# Nanobody substitutions against an Aliarcobacter winged helix-turn-helix domain-containing protein

Target sequence: MKSKRSKSQKAQIKEWLEDGLEIDFWKAVEYFKCRSLPQRVEELRKEGLKIKTKYEDGTRCATYYLEKEANAK

Starting nanobody (both chains numbered sequentially): DVQLVESGGGLVQAGGSLGLSCAASGTSSRYNLMGWYRQAPGKQREMVATSTFSGVISYADSAKGRFTISRDNAKNTVYLQMNSLKPEDTAVYYCNYMFNTGRYGDIEYWGQGTQVTVSS

All structures and binding changes were predicted computationally, and none was measured.

## Along CDR2 and CDR3

For the S58N/F99N mutant, predicted binding deteriorated relative to the starting design. Binder S58 had packed against target Y31 and hydrogen-bonded to its backbone, whereas F99 only grazed target L21. The longer asparagine may have fitted poorly at 58, but the mutant could not be placed reliably on the target.

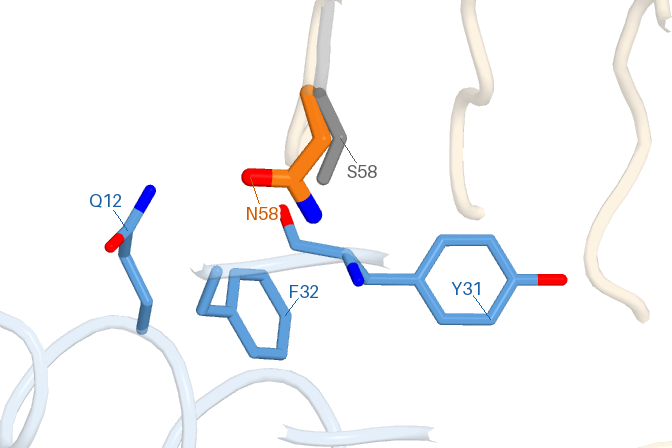
S58N near target Q12, Y31 and F32, laid onto the earlier pose, with the old side chain gray, the new one orange and target residues blue. Only one of the repeated predictions is pictured each time, with dashes for its possible hydrogen bonds; the discussion ignores those that don't recur across predictions.

With N32K/N100T/G105E, the model left the starting design as the better binder. Binder N32 and G105 had been marginal, but N100 had hydrogen-bonded to target E22, which a shorter threonine might not reach. No dependable pose emerged to test this.

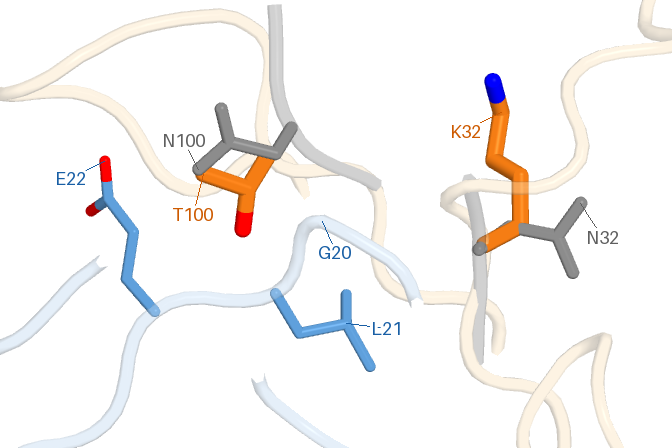
N100T and N32K near target G20, L21 and E22.

In the F99R/G105E mutant, the predicted hold on the target was about unchanged. Binder R99 made no lasting contact and E105 merely brushed target E56, suggesting that both positions were peripheral. New contacts elsewhere, including binder T52 against target L21, brought no net benefit, and the starting design was kept.

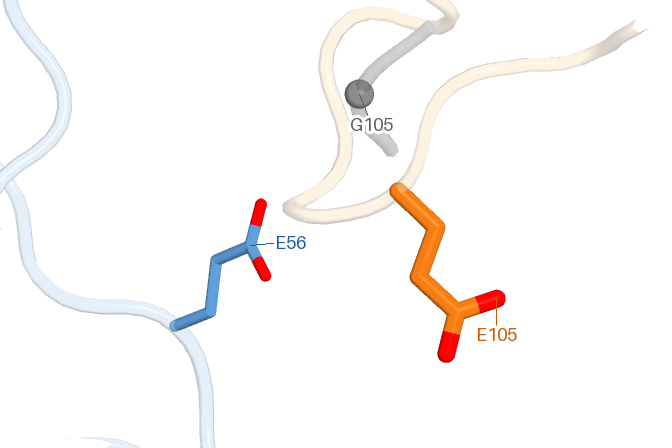
G105E near target E56, with the old binder laid onto the new pose.

## The target's helical face

The L33N/T50V/V56R mutant was predicted to be far less able to bind, and it had no trustworthy pose. Binder L33 had rested on target W16 and Y31, T50 on target Y31, and V56 on target E15 and F32. Polar or charged side chains at 33 and 56 probably suited this aromatic patch poorly.

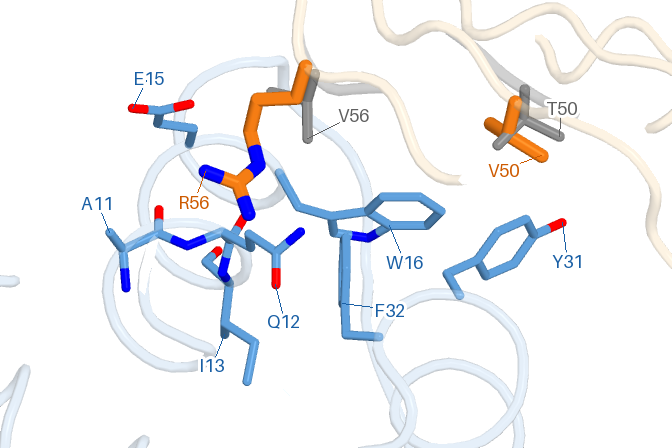
V56R and T50V near target Q12, E15, W16, Y31 and F32, laid onto the earlier pose.

When F53R and S58T were made, predicted binding went down. Binder F53 had only skimmed target D19. Threonine preserved the hydroxyl at 58, but its extra methyl may have disturbed the fit against target Y31. Without a credible pose, this remained conjecture.

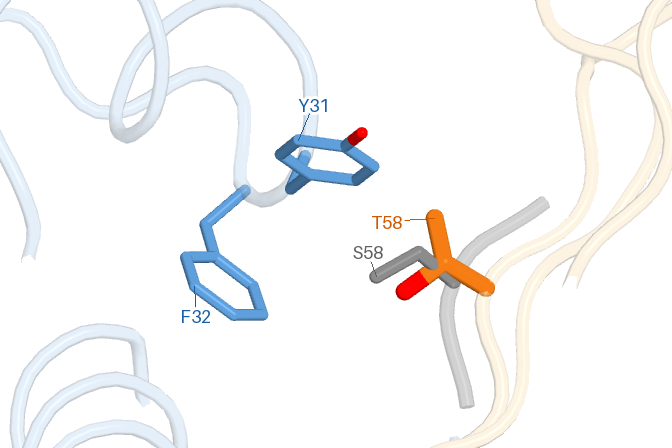
S58T near target Y31 and F32.

For Y31R/V56L, predicted binding improved greatly, and this mutant became the best design so far. Binder L56 retained valine's contacts with target E15 and F32 and also reached Q12 and W16, plausibly filling the hydrophobic patch more fully. Binder R31 gave up tyrosine's packing on target G20 but stayed against D19, whose charge it complemented. The two contributions could not be separated.

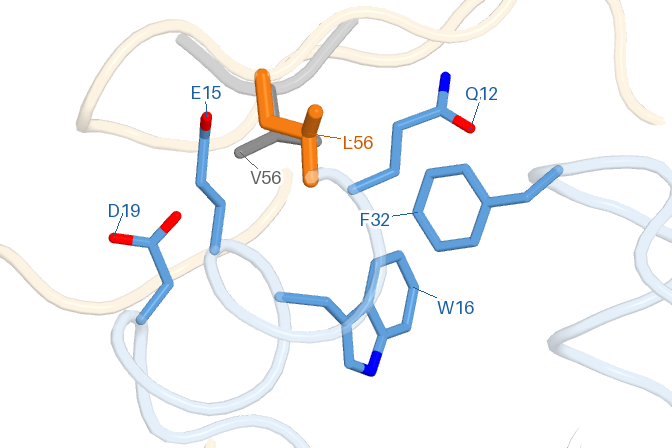
V56L near target Q12, E15, W16, D19 and F32.

With R31D/F99E/R103Y, the best design so far remained much the better predicted binder. Binder positions 99 and 103 had contributed little contact, but R31 had lain against target D19. Adding carboxylates near that acidic residue may have caused repulsion, although no reliable pose was obtained.

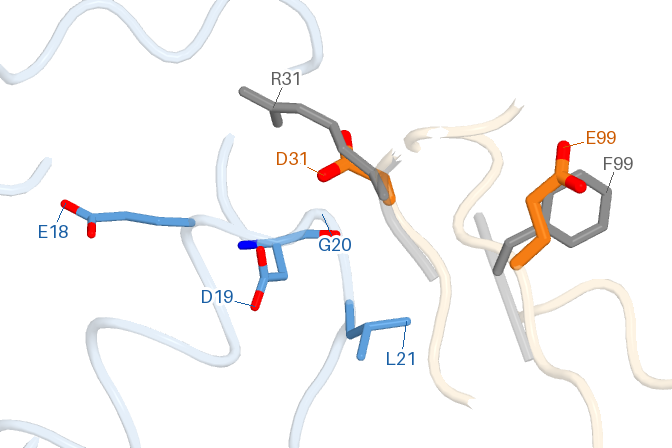
R31D and F99E near target E18, D19, G20 and L21, laid onto the earlier pose.

In the T50K/L56R/M98F mutant, the computed hold was far weaker and the pose uncertain. Binder T50, L56 and M98 had together covered target W16, L21, Y31 and F32. Burying lysine and arginine there would probably be costly, and phenylalanine is less adaptable than methionine.

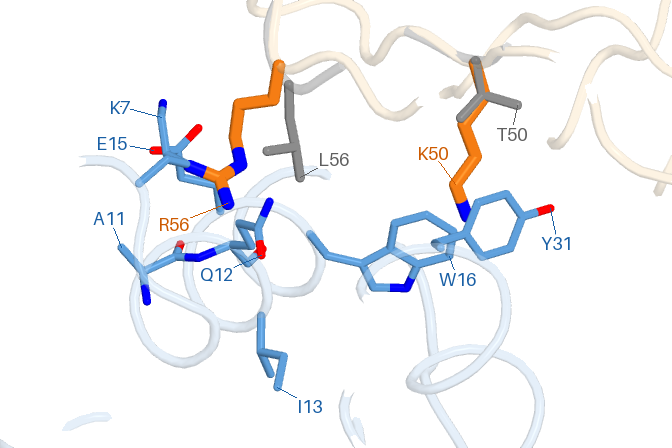
L56R and T50K near target Q12, E15, W16 and Y31, laid onto the earlier pose.

## CDR3 and the interface rim

The F99Q/G102V/E108D mutant was predicted to be better able to bind, and all three substitutions were carried forward. None of the new side chains held a contact, so the effect may have been indirect, through CDR3 shape. Binder N100 gained packing on target G20 and L21, and framework Y37 hydrogen-bonded to target E30, while binder R31 left target D19.

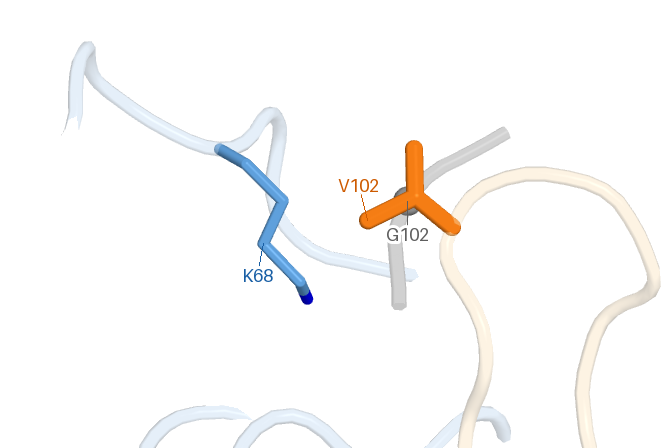
G102V near target K68.

When F53R, R103P and Y104R were added, predicted binding went up, giving a new best design so far. These binder positions lacked stable contacts both before and after. However, binder R31 now hydrogen-bonded to the backbone of target E69, and binder N100 and V102 packed on target K68. Proline may have stiffened CDR3 favorably, but this was not isolated. The presence of F53R here suggested that S58T had been the liability in their earlier pairing.

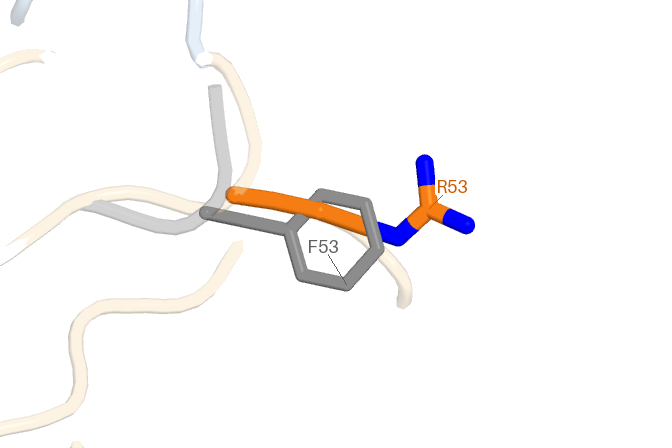
F53R, with no target residue close enough to be drawn.

## CDR1, the rim and the central patch

For S28D/R31P/L56F, predicted binding deteriorated sharply, leaving no convincing pose. Binder S28 had been peripheral, but R31 had lain along target G20, K68 and A72, and proline could supply neither its reach nor its hydrogen bond. Phenylalanine may also have been too bulky for the site of binder L56.

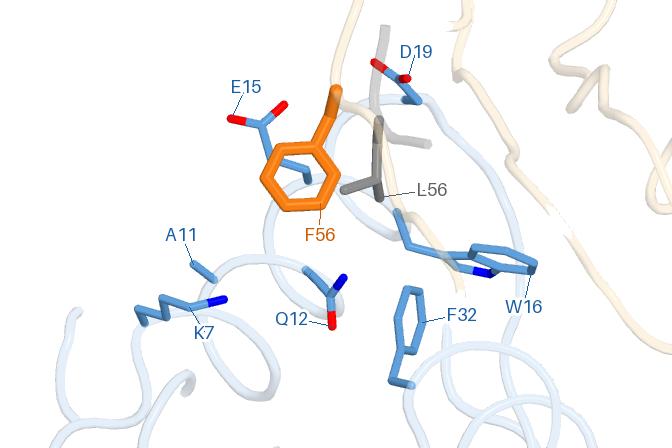
L56F near target Q12, E15, W16 and F32.

With Y59G/V102L, the best design so far stayed ahead in predicted binding. Binder L102 kept valine's packing on target K68 but lost A70. Binder Y59 had only grazed target K33, yet the salt bridge from binder D61 to that lysine disappeared, perhaps because glycine loosened the intervening backbone. The bond from binder R31 to target E69 was also lost.

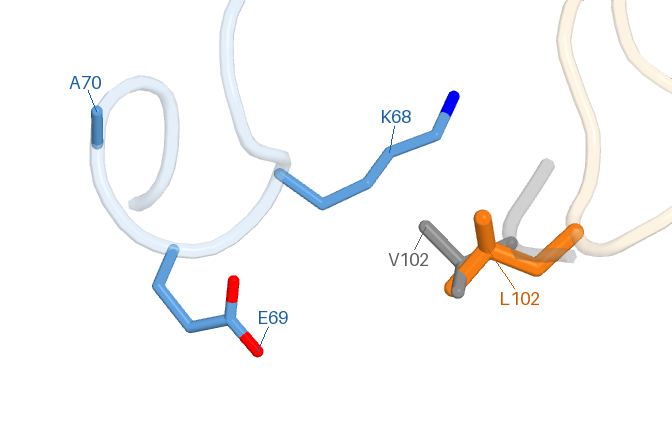
V102L near target K68, E69 and A70.

In the S54K/G105K mutant, the modelled hold was weaker. Binder S54 had hydrogen-bonded to target D19, whereas K54 only packed against it, forming no salt bridge. Binder position 105 still just brushed target E22. A well-placed hydroxyl apparently served D19 better than a long, flexible cation.

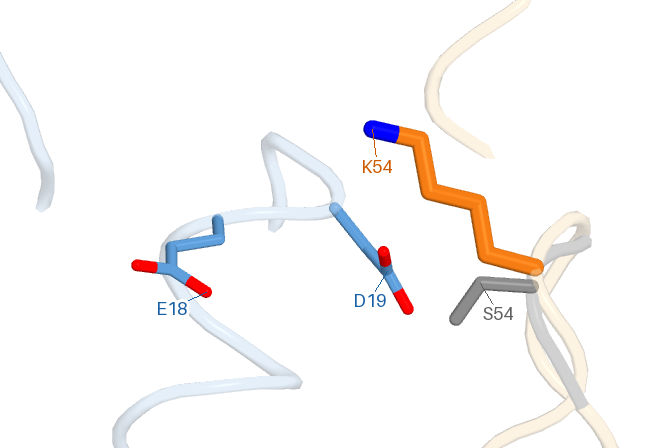
S54K near target E18 and D19.

The R30Y/R31I/L33F mutant was predicted to be much less able to bind. Binder Y30 and I31 made no sustained contact, forfeiting the hold of R31 on the target's C-terminal loop. Binder F33 kept target W16 and Y31 and added L21, but binder S58 lost its packing on target Y31 and binder M98 left target L21. The larger ring may have displaced its neighbors.

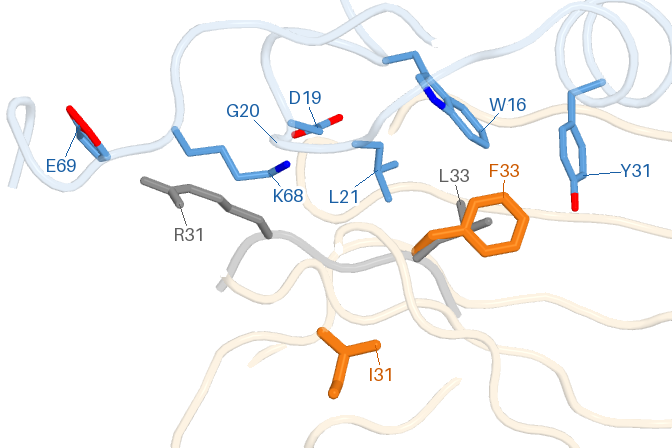
L33F and R31I near target W16, L21, Y31, K68 and E69.

When R31Y, L33E and L56Y were combined, predicted binding fell steeply and no pose could be trusted. The substitutions removed the binder's arginine from beside target E69, put a carboxylate where leucine had covered target W16 and Y31, and enlarged the side chain facing target F32. Any of these could have contributed.

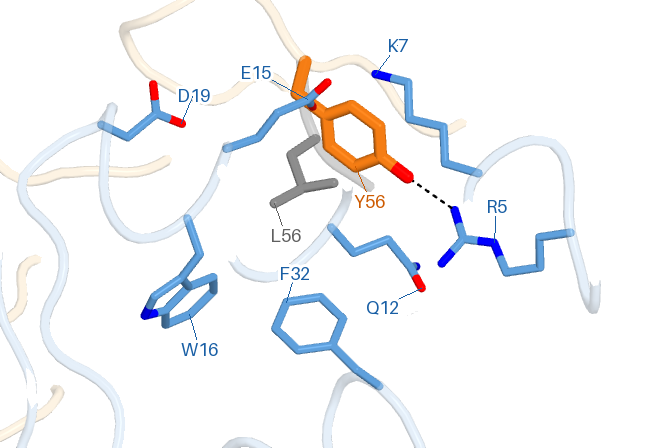
L56Y near target Q12, E15, W16 and F32.

For R31F/V102R, predicted binding deteriorated. Binder R102 traded valine's packing on target K68 and A70 for a salt bridge with target E22, a hydrogen bond to the L66 backbone and packing on Y65 and N71. However, binder F31 held no contact, and binder M98 lost target W16. The new polar contacts apparently did not compensate.

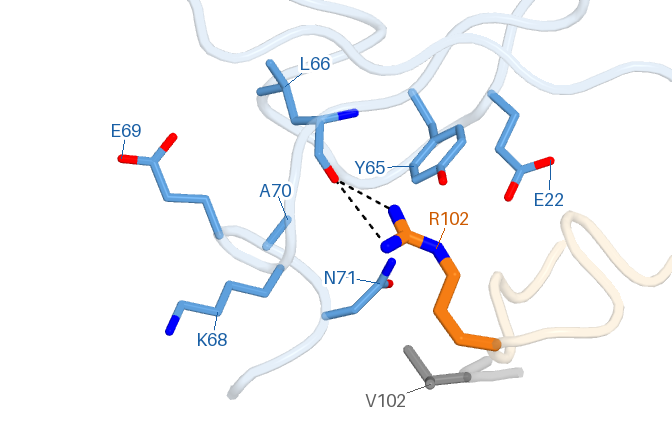
V102R near target E22, Y65, L66, K68, A70 and N71.

With T52Y/N100P/G105E, the best design so far was by far the stronger predicted binder. Binder T52 and N100 had hydrogen-bonded to target D19 and E22, respectively. Tyrosine was probably too long to preserve the first bond, and proline has no donor for the second. G105E had been tolerated alongside F99R, making it a less likely cause, although the mutant lacked a dependable pose.

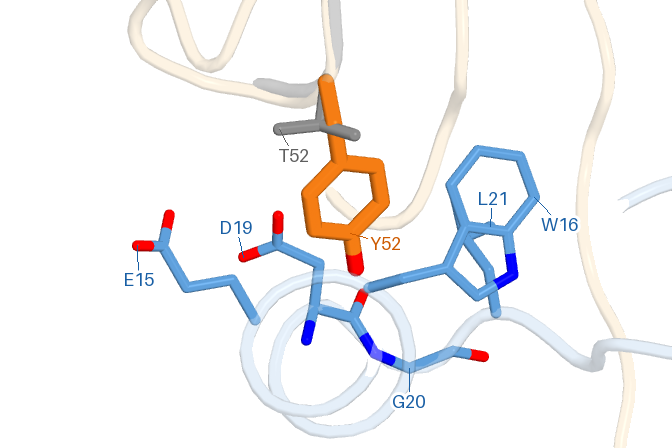
T52Y near target E15, W16, D19, G20 and L21, laid onto the earlier pose.

In the R31D/T52Y/S58V mutant, the predicted hold was far weaker, with no reliable placement. The original binder residues had hydrogen-bonded to the target's E69 backbone, D19 and Y31 backbone, respectively. Charge reversal at 31, added bulk at 52 and removal of the hydroxyl at 58 plausibly disrupted these bonds.

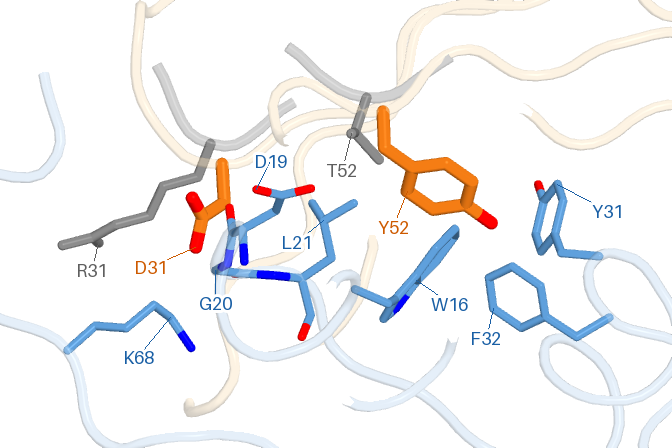
R31D and T52Y near target W16, D19, G20 and K68, laid onto the earlier pose.

## What the target favors

The best design overall carried Y31R, F53R, V56L, F99Q, G102V, R103P, Y104R and E108D. It had a confidently modelled interface and was predicted to bind far better than the start.

Final sequence: DVQLVESGGGLVQAGGSLGLSCAASGTSSRRNLMGWYRQAPGKQREMVATSTRSGLISYADSAKGRFTISRDNAKNTVYLQMNSLKPEDTAVYYCNYMQNTVPRGDIDYWGQGTQVTVSS

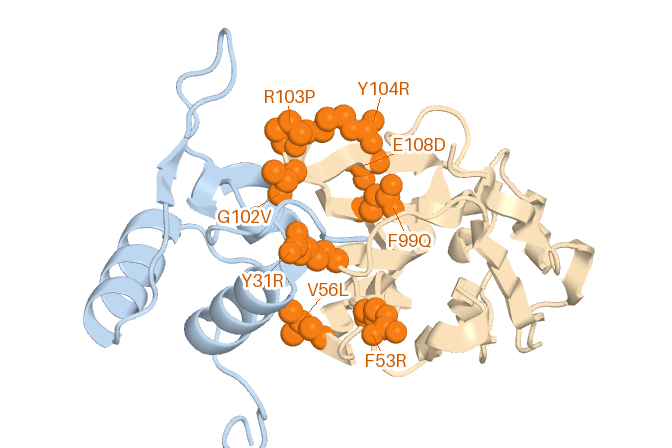
The final complex, with the target pale blue, the binder pale orange and side chains that differ from the start as orange spheres.

Because substitutions were made in groups, preferences at individual positions were inferred. The predictions favored medium-sized hydrophobic side chains, binder L33, L56 and M98, over target W16, L21, Y31 and F32, with a compact T50 alongside. Around these, they favored small hydroxyl residues, with binder T52 and S54 bonding to target D19 and binder S58 to the target Y31 backbone.

At the rim, the preferred binder residues were R31 and V102 against the target's C-terminal loop and N100 beside target E22. Further polar contacts, never varied, linked binder Y37 to target E30 and Y31, binder D61 to target K33, and binder D106 to target K27.

The predictions disfavored mutants with charges or aromatic rings at the binder's central hydrophobic positions, larger residues at 52, 54 or 58, or any tested replacement of R31. Binder positions 53, 99, 103, 104 and 108 needed no direct contact and appeared to offer the most room for variation.